User: A phenylalanine in a loop of this bacterial DUF3221 domain-containing protein lies among side chains from a nanobody's CDR1 and CDR2. I want to understand what this site asks of a binder.

Target: MIPVFALCLLAACSARKEATRPLTPGVEVVQCTLASNREFVGVLFRTTGPERYDPERMEAYLIDEATGEKYPVVRLQRIGRIAEFTTPGEKGVHHVMFRNREGKLKVGSYVTVVIGPGRQERVLIGE

Starting nanobody: QVQLVESGGGSVQAGGSLRLSCAASGYTSSILYMAWFRQAPGKGDERVAVIATLFGPTNYADSVKGRFTISQDNAKNTVYLQMNSLKPEDTALYYCASLSISGRELDVENWGQGTQVTVSS

Modelled complex:
């Protein structure tokens, strides 16, 4: 007598895991780079759904994955809002700057990028 | 120090085009933003166009959107202002600037000397 219960549990677990992949939160990092003698980290990112980044309402920060330390976004009043800048040649791509306190983040650091509800882990800071 | 040198100014009839250049030299790795400003006779400075040098995003004053384009050639440390469909009210001294982030604003760190643009009817 084969227990039907055991077969159903295995099939349901496998099918459920394979059939339901969480959508990536609404951010995809295109590039993450140090700037101005390591005073800032610049992030070029794409929104991956209908949501818009709203620099007035959404939090944004980096988390240094080695230390857990957070690095806040720089909000420029009039000219520096992300919504007011347009990336040439690529629709839906935005930039944001984070202040790199004391230059602690370096080329080769891994960060988590958080922009509103969007989150991407294991982002490498490159050249 | 950063030094900025503009070129490309001159006189043109309304409807014409000019291309300004701004060559940066010195400690250019500190530059986050480059901008073009203009000062018309009897008026204050107007920030015409800004480019974020790291990734190239741009921002324009409403008065020039669709007519002016800021661009860069990072290999030459040079930014450009392509000015099309010029109008007499575009007559001004145009100058470039390097900007840095100060608190929540962009502050000018370095100014160029300027280049005159004159648009006649």
């Amino acid at each position: 007598m084969i227990p039907v219960f055991a077969l159903c549990l295995l099939a349901a677990c496998s099918a459920r895991k394979e059939a339901t992949r969480p959508l990536t939160p609404g951010v995809e990092v295109v590039q993450c780079t140090l700037a101005s003698n390591r005073e800032f980290v610049g992030v070029l990112f794409r929104t991956t759904g209908p949501e818009r980044y709203d620099p007035e309402r959404m939090e944004a920060y980096l988390i240094d994955e080695a230390t857990g330390e957070k690095y806040p976004v720089v909000r420029l009043q009039r000219i520096g809002r992300i919504a007011e800048f347009t990336t040439p040649g690529e629709k839906g791509v935005h930039h944001v700057m984070f202040r790199n306190r004391e230059g602690k983040l370096k080329v080769g650091s891994y960060v988590t990028v958080v922009i509103g509800p969007g989150r991407q882990e294991r982002v490498l800071i490159g050249e | 120090q950063v030094q900025l040198v503009e070129s490309g100014g001159g006189s043109v009839q309304a409807g014409g085009s000019l291309r300004l250049s701004c060559a940066a030299s010195g400690y250019t790795s500190s530059i986050l933003y480059m901008a073009w400003f203009r000062q018309a006779p009897g008026k204050g400075d107007e920030r015409v166009a800004v480019i974020a040098t790291l990734f190239g995003p741009t921002n324009y004053a409403d008065s020039v959107k669709g007519r002016f384009t800021i661009s860069q050639d990072n290999a030459k440390n040079t930014v450009y202002l392509q000015m099309n469909s010029l109008k007499p009210e575009d007559t001004a001294l145009y100058y470039c600037a390097s900007l840095s982030i100060s608190g929540r604003e962009l502050d000018v760190e370095n100014w160029g000397q300027g280049t005159q643009v004159t648009v006649s009817s």

Advisor: That is target F85, and binder Y33, V50, A52, P57 and N59 gather around it. Every structure and outcome here is a computational prediction, with no experiment to confirm it. Mutations are always in the binder, and each step builds on the running best, initially the starting nanobody.

User: What does L32V/Y33V/R104N do?

Advisor: Binder L32 rests on target S36, F40 and M97, Y33 touches target F85 and hydrogen-bonds to H95, and R104 lies against target R75 while pairing backbones with Q77. The variant ranks far lower. It has no reliable pose, so I can only infer that the smaller valines leave gaps.

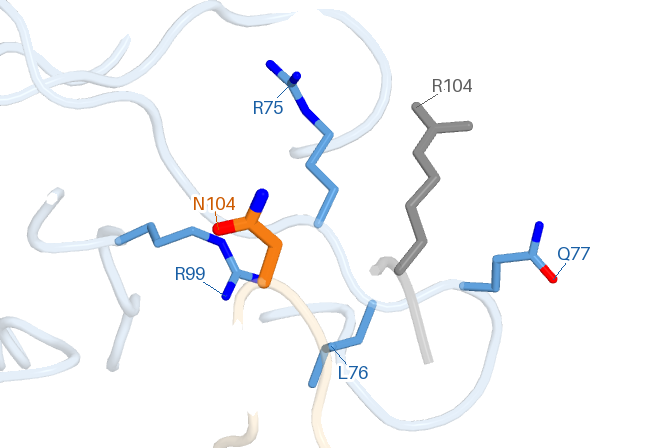
R104N is overlaid on the earlier pose near target R75 and Q77, with the old side chain gray, the new one orange and target residues blue. In every panel, a dashed line is a polar contact in that particular model; only those that persist from model to model count as bonds in the text.

User: How about L54Q/F55H/I101W?

Advisor: Binder L54 touches target T33 and A35, F55 covers target Q31, G42, V43, L44 and H95, and I101 meets target F40, V74, L76 and M97. This is a poorer predicted binder. Its placement is uncertain; polar side chains may suit the target's strands less well, or tryptophan may be too bulky.

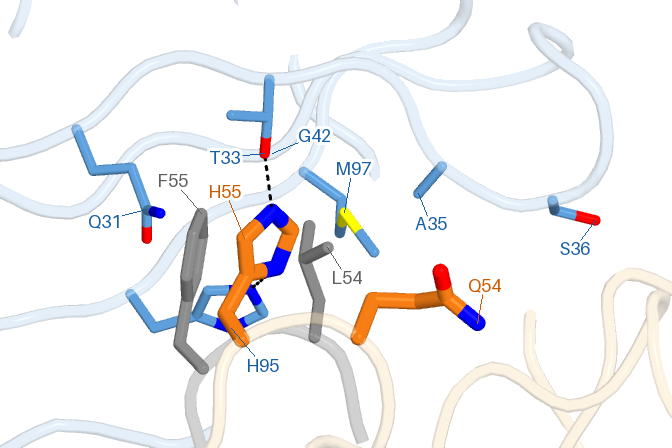
F55H and L54Q are shown near target Q31, T33, A35 and H95.

User: And L32P/V50G/L54I?

Advisor: Binder L32 sits by target F40 and M97, V50 against target F85, and L54 by target T33 and A35. The design ranks far lower, with no dependable pose. Proline could distort CDR1, while glycine removes a side chain that supports the target's ring.

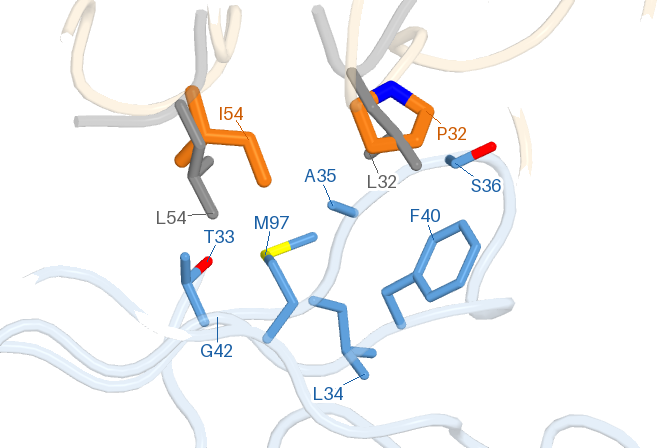
L54I and L32P appear with target T33, A35, F40 and M97.

User: What happens with F55Y/I101T?

Advisor: Binder F55 lies across the target strand carrying G42 to L44, and I101 occupies the hydrophobic patch around target F40 and L76. The result is a much poorer predicted binder, and its contacts are unresolved. Both mutations introduce a hydroxyl, which may be costly to bury without a partner.

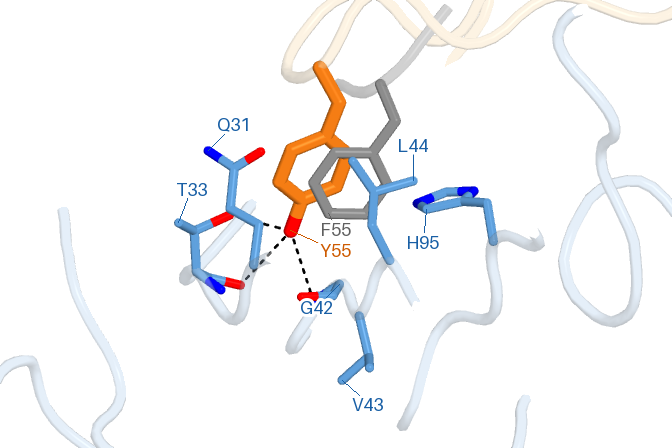
F55Y is drawn beside target Q31, G42, L44 and H95.

User: What about F55I/I101F/E105Q?

Advisor: Binder F55 and I101 cover those same patches, while E105 only grazes target L76 and Q77. This step ranks far lower and yields no trustworthy pose. Both packing positions remain hydrophobic, which suggests that shape matters too.

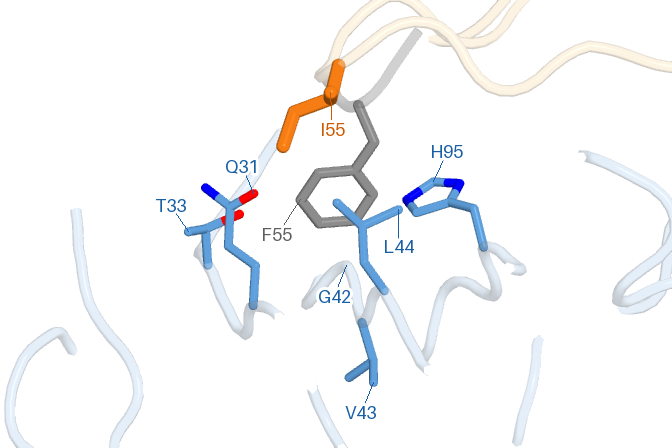
F55I is shown among target Q31, G42, V43 and L44.

User: How does S29F/Y33K/P57D fare?

Advisor: Binder S29 brushes target S36 and N37, while binder Y33 and P57 both contact target F85 and H95. It is a far poorer predicted binder. No clear pose emerges, but placing charges beside the target's phenylalanine plausibly costs hydrophobic packing.

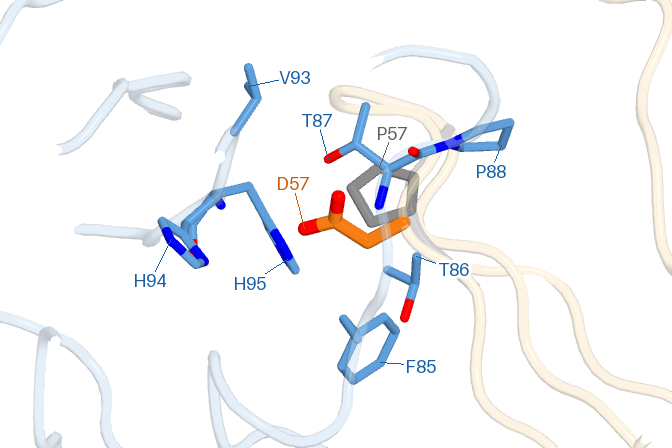
P57D is overlaid on the earlier pose beside target F85, T86 and H95.

User: And S30I/L32N/G103A?

Advisor: Binder S30 skims target S36, L32 leans on target S36, F40 and M97, and G103 lightly touches target V74 and R99. The variant ranks far lower and cannot be placed reliably. Asparagine may be too polar for the leucine's spot, or CDR3 may need glycine's flexibility.

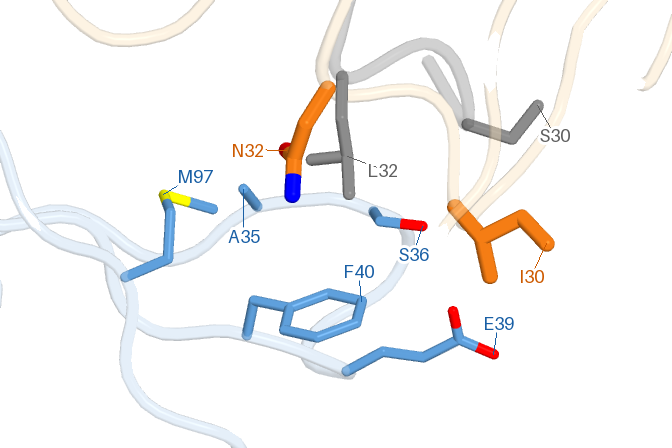
L32N and S30I are overlaid on the earlier pose near target S36, F40 and M97.

User: What comes of Y27L/N59S/L106Y?

Advisor: Binder Y27 hydrogen-bonds to target N37, N59 bonds to the backbone of target E84 and touches F85, and L106 contacts target L76 and I79. This ranks far lower, leaving the starting nanobody as the running best. The pose is uncertain, but leucine lacks tyrosine's hydroxyl, and serine may not reach as far as asparagine.

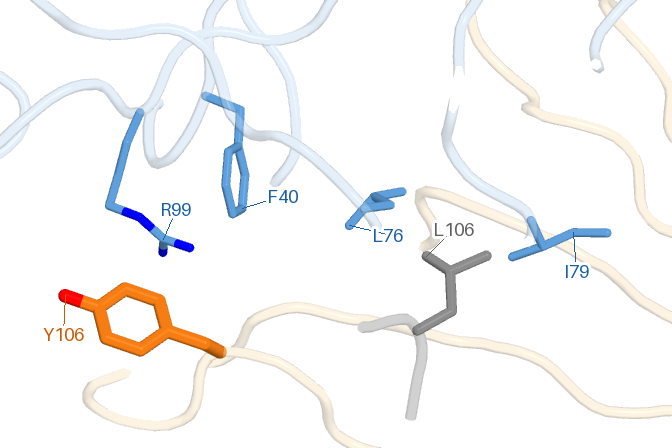
L106Y is overlaid on the earlier pose near target L76 and I79.

User: How about A52L/R104N/E105K?

Advisor: Binder A52 touches target F85 and H95, R104 contacts target R75 and the Q77 backbone, and E105 grazes target L76 and Q77. This is a far better predicted binder and becomes the running best.

Binder L52 and Y33 now reach target M97, and P57 meets target T87. Binder N104 keeps the backbone bond and rests against target Q77, while K105 only brushes target L76. Binder Y33 loses its bond to target H95, and I101 leaves target M97.

Leucine may fill spare room, though no mutation is tested alone. R104N also appears in the first step, so its company evidently matters.

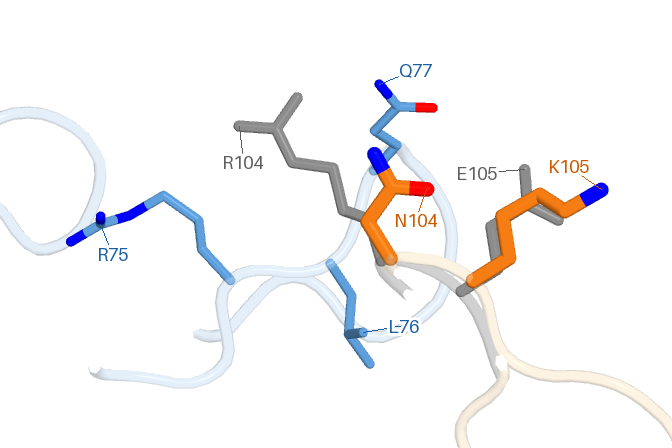
R104N and E105K are shown with target R75, L76 and Q77.

User: What does T53R/S100N do?

Advisor: Neither binder T53 nor S100 has a consistent target contact. The design ranks higher, and both mutations carry forward. Binder N100 now hydrogen-bonds to target S36 and E39, R53 still has no steady partner, and N59 loses some packing against target E84. The new bonds are the likeliest explanation, though an indirect effect of the arginine remains possible.

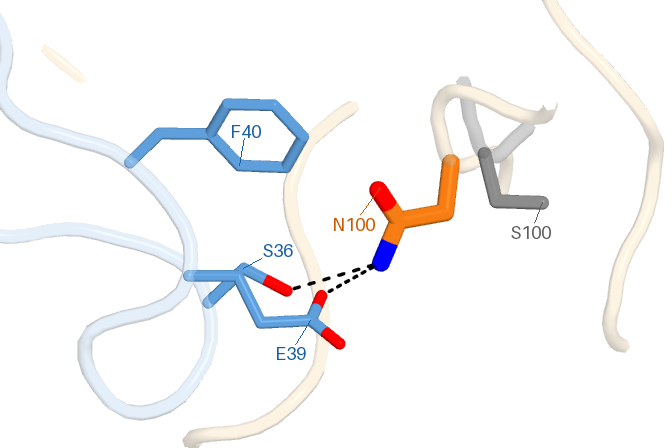
S100N appears beside target S36, E39 and F40.

User: And F55M/N104I?

Advisor: Binder F55 now covers target Q31, T33 and G42 to L44, while N104 touches target Q77 and bonds to its backbone. The variant ranks lower.

Both replacements keep those contacts. Elsewhere, binder Y33 and L52 gain contact with target H95, and P57 with target L44, while binder Y33, R47 and L54 lose target M97, I79 and T33, respectively. This reshuffling does not clearly explain the drop, though a flat ring may fit the strands better than flexible methionine.

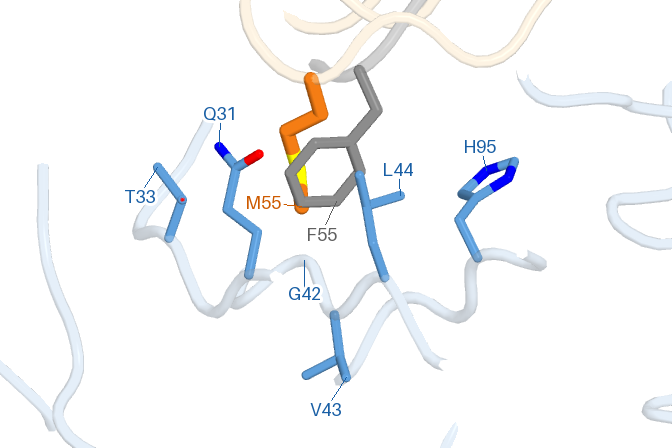
F55M is drawn with target Q31, T33, G42 and L44.

User: What about Y33F/T58A/I101L?

Advisor: Binder Y33 lies against target F85 and M97, T58 pairs backbones with target T86, and I101 touches target F40 and L76. It is a much poorer predicted binder, with no reliable pose. The tyrosine hydroxyl may matter, or the branching near the backbone that threonine and isoleucine share.

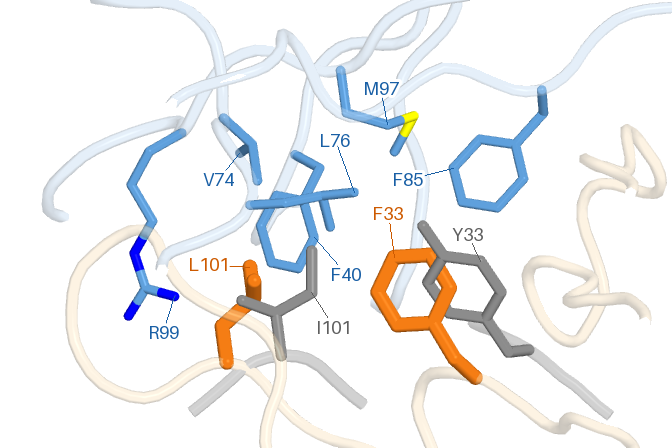
I101L and Y33F are shown near target F40, L76, F85 and M97.

User: How does S29K/S30T/I101W compare?

Advisor: In the running best, binder S29 hydrogen-bonds to target N37, the S30 backbone bonds to target S36, and I101 rests on target F40 and L76. This step ranks far lower, and its placement is unclear. Tryptophan could crowd the patch, or the CDR1 mutations could disturb those bonds.

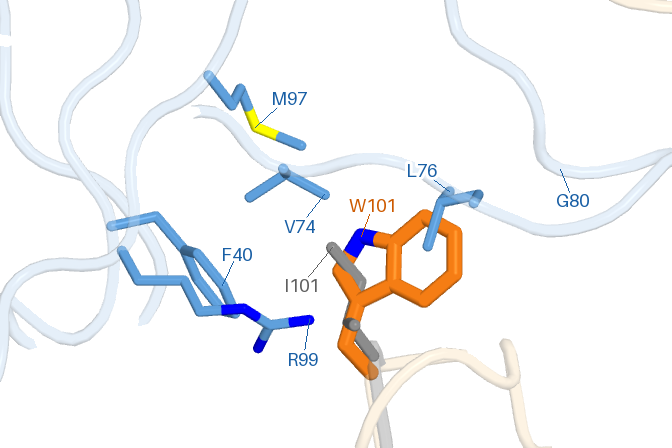
I101W is overlaid on the earlier pose among target F40, V74 and L76.

User: And I101F/K105G?

Advisor: Binder I101 sits on target F40 and L76, while K105 scarcely reaches target L76 and Q77. The result is a far poorer predicted binder without a dependable pose. An oversized ring would fit the other aromatic replacements here, although glycine could also loosen CDR3.

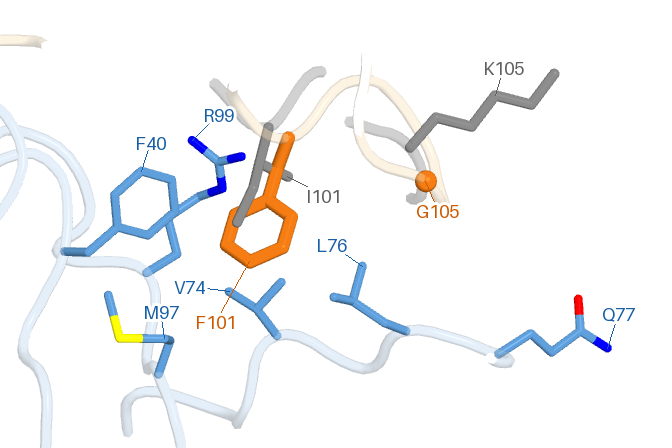
I101F and K105G appear with target F40, L76 and Q77.

User: What happens with F55Y/N59Y?

Advisor: Binder F55 covers the strands around target G42, and N59 bonds to the target E84 backbone beside F85. This ranks far lower, with contacts unresolved. As with the earlier F55Y, the added hydroxyl may fit badly, and N59Y may also forfeit the hydrogen bond.

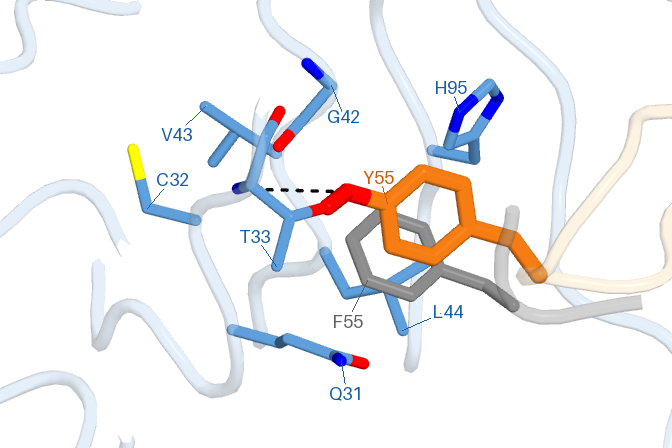
F55Y is shown beside target Q31, T33, G42 and H95.

User: How about P57L/T58I/I101V?

Advisor: Binder P57 touches target F85 and H95, T58 pairs backbones with target T86, and I101 meets target F40 and L76. The design is a much poorer predicted binder.

Those contacts persist, and binder L57 adds target L44, T86 and T87, I58 adds target P88, V101 adds target V74, and F55 adds target H95. However, binder Y33 and L52 lose target M97, and L54 loses target G42. The new contacts may come at the expense of more valuable central packing.

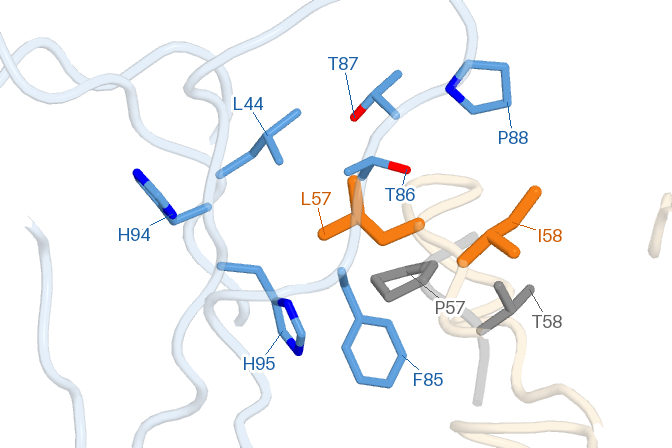
P57L and T58I are drawn with target L44, F85, T86 and P88.

User: Which design ranks highest overall?

Advisor: The one carrying A52L/T53R/S100N/R104N/E105K. It is a far better predicted binder than the start, and its interface is modelled with moderate confidence.

Its sequence: QVQLVESGGGSVQAGGSLRLSCAASGYTSSILYMAWFRQAPGKGDERVAVILRLFGPTNYADSVKGRFTISQDNAKNTVYLQMNSLKPEDTALYYCASLNISGNKLDVENWGQGTQVTVSS

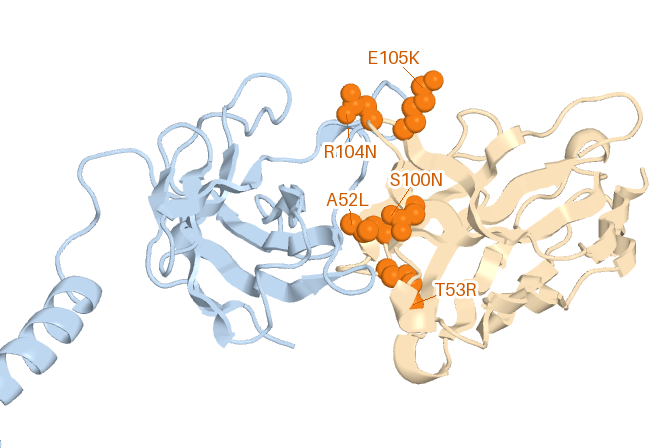
The whole complex shows the target in pale blue, the binder in pale orange and the side chains that differ from the start as orange spheres.

User: So what does this target want from a binder?

Advisor: The predictions favor closely fitted hydrophobic side chains: binder Y33, V50 and P57 around target F85; binder L32, Y33 and L52 against target M97; binder F55 across the strand bearing target G42; and binder I101 on target F40 and L76.

Around that core they favor hydrogen bonds, from binder Y27, S29, S30 and N100 to the loop holding target S36, N37 and E39, and from binder N59 to the target E84 backbone. Binder T58 and N104 pair backbones with target T86 and Q77, respectively.

They disfavor designs that put polar or charged groups into the hydrophobic patches, shorten binder L32, or replace binder Y33, F55, P57 or I101, even conservatively. Because the mutations come in groups, each preference is an inference, but together they favor preserving the core's shape, filling room near target M97 and adding polar contacts at the rim.